# Mutating a minibinder against a fungal cap methyltransferase

The binder covers a largely hydrophobic surface of the mRNA cap guanine-N(7) methyltransferase from Pseudozyma antarctica, where helices meet the edge of a β-sheet. Its own helix lies against those helices, and its third strand pairs with the sheet.

Target: MLNLDLARQDIEMPRCDILWSFLGMQNACGTPEKLQRLLCRAWDSLSDGGVFLGAIPNGTKIIRDLGSLSDRSLPFAFEREPRHREDEQWYNFTLLDAYEQLPEAVVSPTELERLAEQIGFQASLISFADYVKESSRDPSKRHIYTKILGREQDAEWATHLAKYYVCFALKKPHAAATARLGSYASPQSC

Starting binder, 64 residues: MKLFLFLFLSQLKDFGLDISDLTFTIVAVSRSSDDGDNDYVTVVIRITTKKGRRIYLIFQVQIR

A model of the two together, with the target as the first chain:
């Protein structure tokens, strides 16, 4: 379900500085209305200067590649899901040793960016493959890359799978962005 | 799964956070269903830093 589902219960959550989601989010975002609703809840949960971070599958690329990609040697697969509603597109995701035929909703990264900016977020999107490449060249992150993705098999899987994900950072500007000259909430934002 | 662990640790570093300085508290676990008969477990984790930042990690795992 939507990664903000618990905020809809009778439990009041305090504002947060970072909201993080990187699994399952796409299934609550299968229409523009659902995606906008999720983004608005994220916006409301964040303090000024806060950020919503994560990754989503690039549903547009996945659907496009279904017709032209059939490499059975990969540890993952995307397949058409015929049983979902006509107003939402879905695909089935298989990941070796983790998921088999997991239905996932198609989400457009372009629509995510557009809707986020309409709400007021400063949106930054980068393909996950590019993020990995840039991170592997960052000396301050070399030990993380080596420890987690340093084995040849792990790097190979990361290279192929990351092409189908987009990383996002949606920053909530300080409310005083319209009148920022005399006041700055830096200590609360840091 | 290693790819997403990398994303998490790498983004922590991007924000100047050291994992050794973090306290993790599970504050909610719930089970829910979507419109397509799929069941999920959602875990909300509060991460507390030495600087008092309020970080919430929400991750959702499909179980059916």
């Amino acid at each position: 379900m939507l990664n903000l589902d618990l905020a809809r219960q009778d439990i009041e959550m305090p504002r947060c500085d970072i909201l993080w989601s990187f699994l399952g989010m796409q299934n609550a975002c299968g229409t523009p209305e659902k995606l906008q609703r999720l983004l608005c809840r994220a916006w409301d949960s964040l303090s000024d200067g806060g950020v919503f971070l994560g990754a989503i599958p690039n549903g547009t690329k996945i659907i496009r590649d279904l017709g032209s990609l059939s490499d059975r040697s990969l540890p993952f697969a995307f397949e058409r899901e015929p049983r979902h509603r006509e107003d939402e597109q879905w695909y089935n995701f298989t990941l070796l040793d983790a998921y088999e035929q997991l239905p996932e909703a198609v989400v457009s990264p372009t629509e995510l960016e557009r809707l986020a900016e309409q709400i007021g977020f400063q949106a930054s999107l980068i393909s996950f493959a590019d993020y990995v490449k840039e991170s592997s060249r960052d000396p301050s992150k070399r030990h993380i890359y080596t420890k987690i993705l340093g084995r040849e098999q792990d790097a190979e899987w990361a290279t192929h799978l990351a092409k189908y994900y987009v990383c996002f950072a949606l920053k909530k500007p300080h409310a005083a962005a319209t009148a920022r000259l005399g006041s700055y909430a830096s200590p609360q934002s840091c | 799964m290693k790819l997403f662990l990398f994303l998490f640790l790498s983004q922590l570093k991007d924000f100047g956070l050291d994992i050794s300085d973090l306290t993790f508290t599970i504050v909610a676990v719930s089970r829910s269903s979507d419109d397509g008969d799929n069941d999920y477990v959602t875990v909300v984790i509060r991460i507390t830093t030495k600087k008092g930042r309020r970080i919430y990690l929400i991750f959702q795992v499909q179980i059916r």

All structures and effects on binding described here are computed predictions, not laboratory measurements. Each design derives from the best so far, called the parent, and its mutations are discarded unless stated otherwise.

## K13T and N38M

The binder's helical Lys13 rests against target Ser140, Lys141 and Ile144, while its loop residue Asn38 has no consistent partner. Binding with both mutations is predicted to hold. Threonine retains only target Lys141, but methionine reaches target Leu102 and Pro103, perhaps compensating.

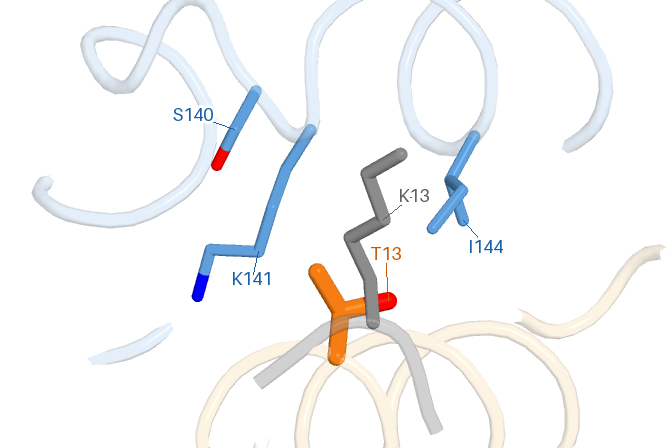
K13T beside target Ser140, Lys141 and Ile144, with the old side chain gray, the new orange and the target's residues blue. Each close-up shows one of several predicted models, with close polar atoms joined by dashes; the description keeps to bonds found in a majority of the models.

## F8Y and R53M

The binder's helical Phe8 contacts target Trp20; its third-strand Arg53 makes no lasting contact. The variant, modelled with the target, seemingly binds about as well. Tyrosine switches to target Phe22 and methionine meets target Asp17 and Ile18, apparently an even exchange.

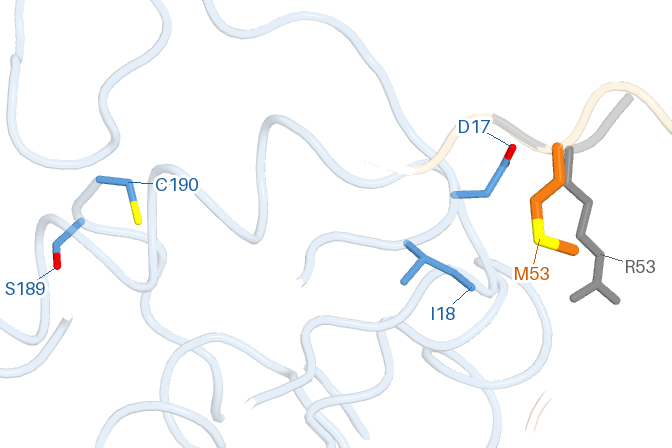
R53M near target Asp17 and Ile18.

## L9K and D14R

In the binder's helix, Leu9 covers target Ile144 and Ile148, while Asp14 hydrogen-bonds to target Tyr131 and forms a salt bridge with Lys141. The variant's predicted grip is far looser, with no reliable placement. Both charging a hydrophobic contact and reversing a paired charge could contribute.

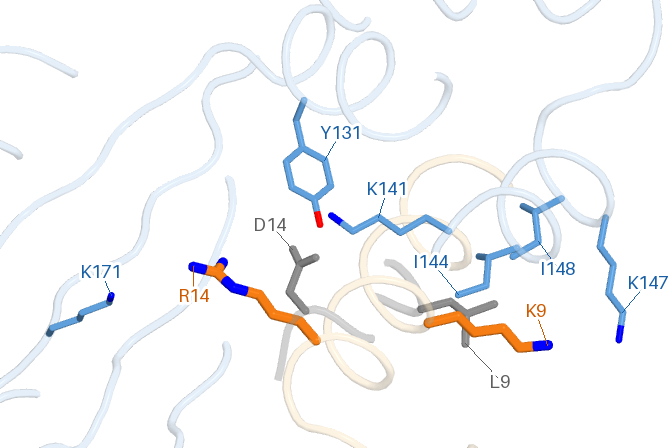
L9K and D14R with target Tyr131, Lys141, Ile144 and Ile148.

## L57R and Q62E

On the binder's third strand, Leu57 grazes target Trp20, and Gln62 skims target Asn27, Tyr99 and Leu102. With these mutations, the complex is expected to be less stable. Its geometry is uncertain, and such light original contacts do not explain the loss.

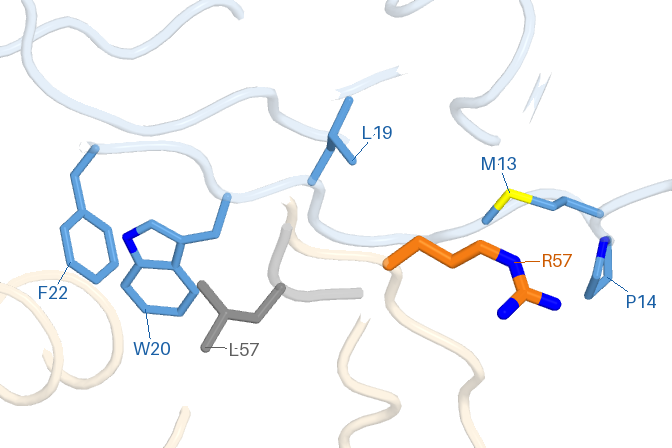
L57R, laid onto the parent's pose, near target Trp20 and Phe22.

## F6H and D14N

The binder's helical Phe6 nestles among target Val132, Ser135, Ile144, Tyr145, Ile148 and Leu149, while its Asp14 pairs with target Lys141. Binding is predicted to worsen greatly, leaving no trustworthy pose. Polar histidine probably suits this greasy pocket poorly, and neutral asparagine cannot form a salt bridge.

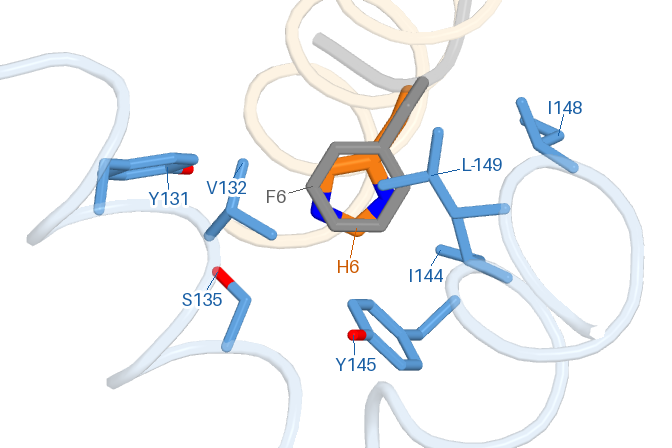
F6H among target Val132, Ile144, Tyr145 and Leu149.

## F6M and L7H

Beside the pocket-filling binder Phe6, Leu7 lies against target Ala55, Phe128, Tyr131 and Cys167. The modelled variant seems a much weaker binder and cannot be placed reliably. Losing the aromatic ring, burying a polar histidine, or both may be responsible.

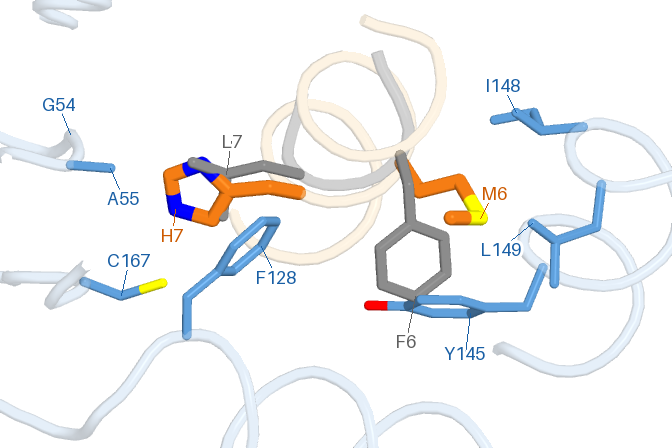
F6M and L7H with target Ala55, Phe128, Tyr145 and Cys167.

## M1W and F4I

Binder Met1 brushes target Leu23 and Leu95, and the binder's helical Phe4 sits among target Phe22, Leu23, Phe128 and Tyr165. The predicted grip is looser than before. No dependable pose emerges; isoleucine may fill the aromatic cluster poorly, or tryptophan may crowd it.

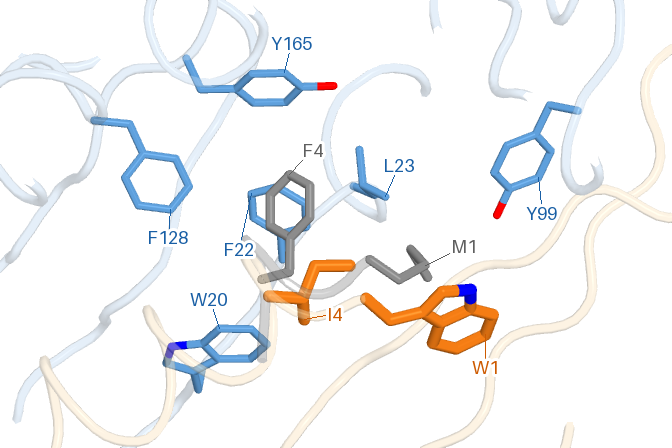
M1W and F4I near target Phe22, Leu23, Phe128 and Tyr165.

## F6H and R54P

The binder's pocket residue Phe6 now changes alongside its third-strand Arg54, which lightly touches target Asp17. Assuming both mutations, the complex is expected to be less stable. Its arrangement is unresolved, but histidine may again misfit, and proline lacks the backbone NH used in strand pairing.

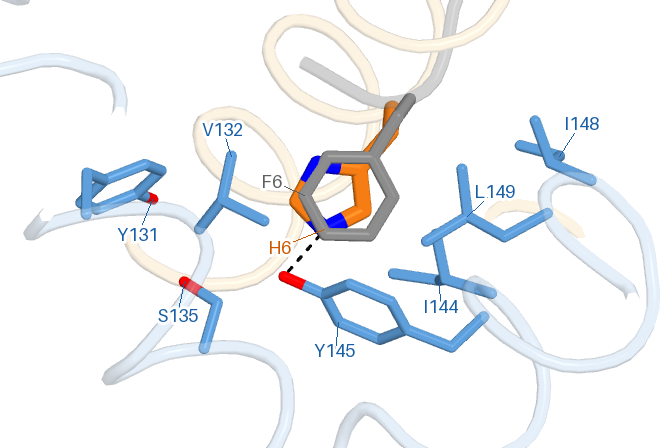
F6H with target Ser135, Tyr145 and Ile148.

## V44T and I58F

The binder's second-strand Val44 grazes target Leu6 and Met13. Its third-strand Ile58 contacts target Leu19 and pairs with the backbone of Trp20. Binding is predicted to improve, and this design becomes the parent.

In a shifted pose, threonine hydrogen-bonds to the backbone of target Leu4. Phenylalanine keeps the old contacts, reaches target Asp5, Leu6 and Met13, and extends backbone pairing to Phe22. Together, the hydroxyl and larger ring plausibly secure the target's N-terminal loop.

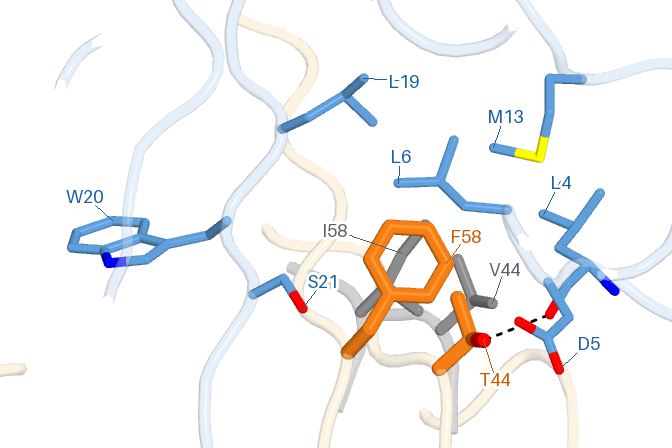
V44T and I58F with target Leu4, Leu6, Met13 and Leu19.

## Q11R and R31Y

The binder's helical Gln11 hydrogen-bonds to target Trp20 and contacts Leu53; its first-strand Arg31 just reaches target Arg8. This variant's computed grip is far looser. Without a credible pose, the loss cannot be assigned to either mutation.

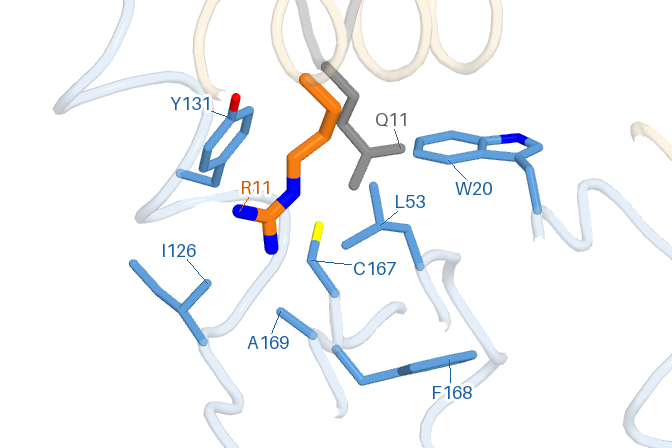
Q11R near target Trp20, Leu53 and Tyr131.

## F8V and R54Q

Binder Phe8 leans on target Trp20, while binder Arg54 now forms a salt bridge with target Asp17 and hydrogen-bonds to Asp17, Ile18 and Ser47. Given both mutations, the complex is predicted to be much less stable. Valine still touches the tryptophan, but glutamine scarcely meets the aspartate. Lost polar anchoring and reduced hydrophobic bulk may both matter.

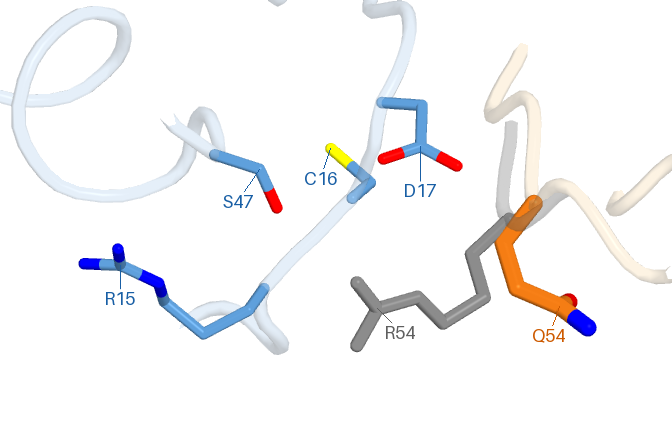
R54Q beside target Cys16, Asp17 and Ser47.

## F4P and K13R

Binder Phe4 contacts target Phe22, Leu23, Phe128, Leu161 and Tyr165, and binder Lys13 meets target Ser140 and Lys141. Predicted binding worsens sharply. Proline retains only target Phe22, while arginine moves to target Ile144. Proline likely leaves a cavity and may distort the helix, though its effect is not isolated.

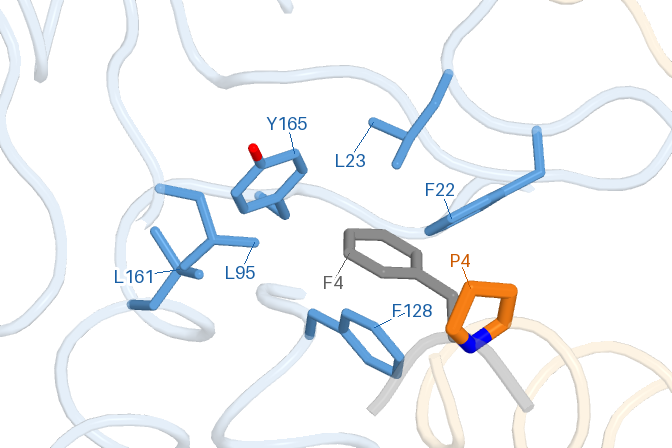
F4P among target Phe22, Phe128, Leu161 and Tyr165.

## I55M and Q60K

On the binder's third strand, Ile55 contacts target Ile18 and Trp20, while the Gln60 side chain hydrogen-bonds to target Gly24 and Asn27. The modelled variant is seemingly a stronger binder and becomes the parent.

Methionine keeps the same partners. Lysine lies along target Leu23, Gly24, Tyr99 and Leu102 and forms a salt bridge with Glu104. Its long, charge-tipped chain appears suited to a hydrophobic patch beside an acid, although methionine may also contribute.

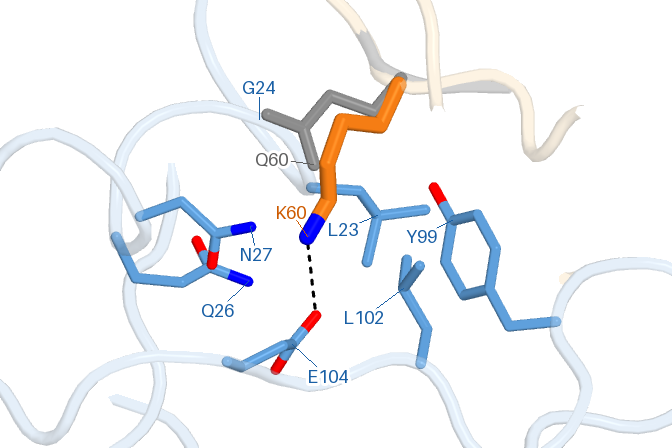
Q60K with target Leu23, Tyr99, Leu102 and Glu104.

## Q11R and A28G

Binder Gln11 still hydrogen-bonds to target Trp20, and the binder's first-strand Ala28 rests on target Asn3 and Leu4. The predicted grip is tighter than before, making this design the parent.

Arginine lies against target Trp20 and Tyr131, rings that can stabilize a cation. Glycine makes little contact itself, but its neighbours Val27 and Val29 gain backbone hydrogen bonds to target Leu4 and Asn3, perhaps through closer approach. Since Q11R fares poorly alongside R31Y in an earlier parent, arginine alone cannot be credited.

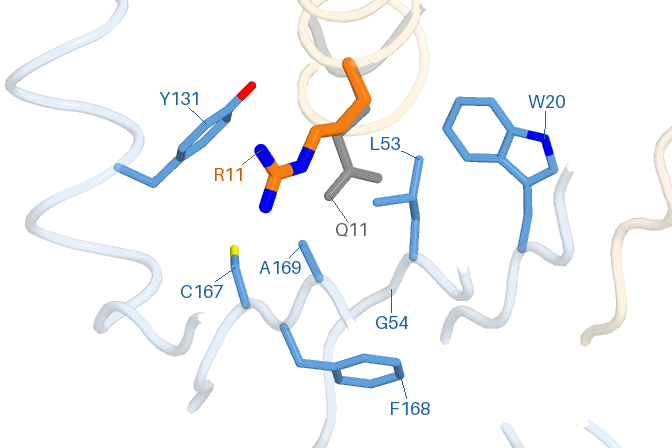
Q11R beside target Trp20, Tyr131 and Cys167.

## G36K and Y40F

The binder's loop residue Gly36 has no regular partner, and its second-strand Tyr40 contacts target Asn27 and Leu102. Assuming these mutations, the complex is expected to be less stable. Lysine pairs with target Glu81 but approaches the positive Arg83, while phenylalanine loses target Asn27. Repulsion and lost contacts may outweigh the new salt bridge.

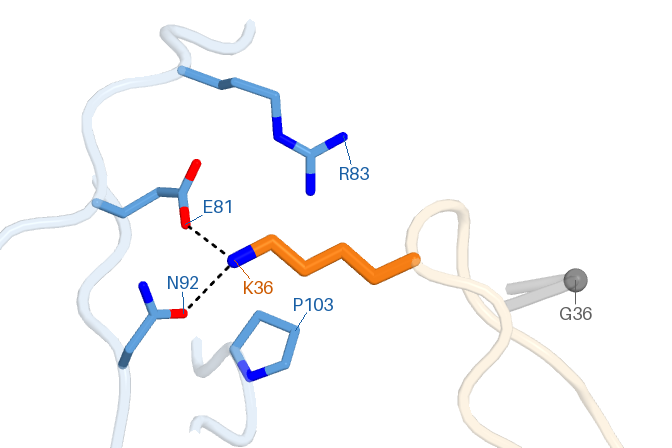
G36K near target Glu81, Arg83 and Asn92, with the parent laid onto the new pose.

## S30E and G36K

The binder's first-strand Ser30 hydrogen-bonds to target Asp5 and Arg8, whereas its Gly36 is unengaged. Binding is predicted to worsen greatly. Glutamate holds neither partner, lysine again approaches target Arg83, and binder Val27 loses its pairing with target Leu4. Both mutations may introduce charge repulsion.

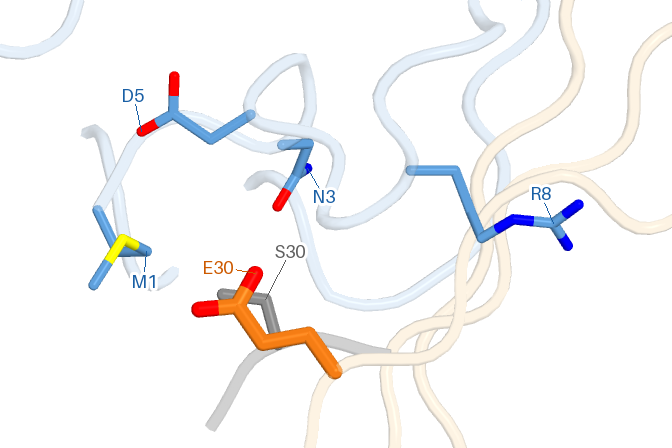
S30E near target Asn3, Asp5 and Arg8.

## S10D and Q62R

The binder's helical Ser10 hydrogen-bonds to target Tyr131, Ser135 and Lys141. Binder Gln62 contacts target Tyr99 and Leu102 and bonds to the Glu100 backbone. The modelled variant seems a far weaker binder, with no convincing pose. Either larger, charged replacement could disrupt these hydrogen bonds.

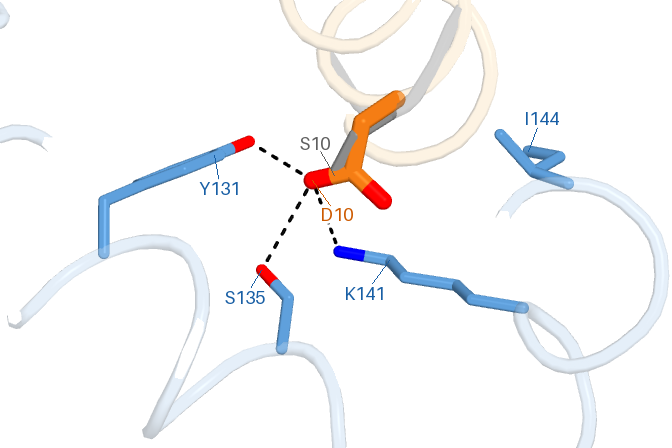
S10D with target Tyr131, Ser135 and Lys141.

## The final design and what the predictions favor

The best design carries Q11R, A28G, V44T, I55M, I58F and Q60K. Its interface is confidently modelled, and it is predicted to bind far better than the starting binder.

Final binder: MKLFLFLFLSRLKDFGLDISDLTFTIVGVSRSSDDGDNDYVTVTIRITTKKGRRMYLFFKVQIR

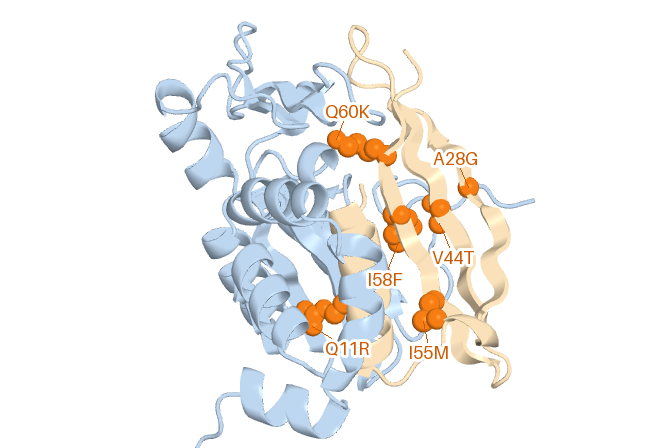
The final complex, with the target pale blue, the binder pale orange and the mutated side chains as orange spheres.

The predictions favor a binder helix with aromatic Phe4, Phe6 and Phe8 and aliphatic Leu7 and Leu9 against the hydrophobic surface, bordered by a small hydroxyl at position 10 and an acid at 14 facing target Lys141. On the binder's third strand, they favor intact backbone pairing, an aromatic residue at 58 and a long cation at 60 reaching target Glu104. The target's N-terminal loop appears best served by small or hydroxyl-bearing binder residues: Gly28, Ser30 and Thr44.

The predictions disfavor designs that put polar groups in hydrophobic pockets, proline in the contacting helix or strand, or positive charge beside target Arg83 or in place of binder Asp14. Because the mutations come in pairs, each single-position preference remains an inference.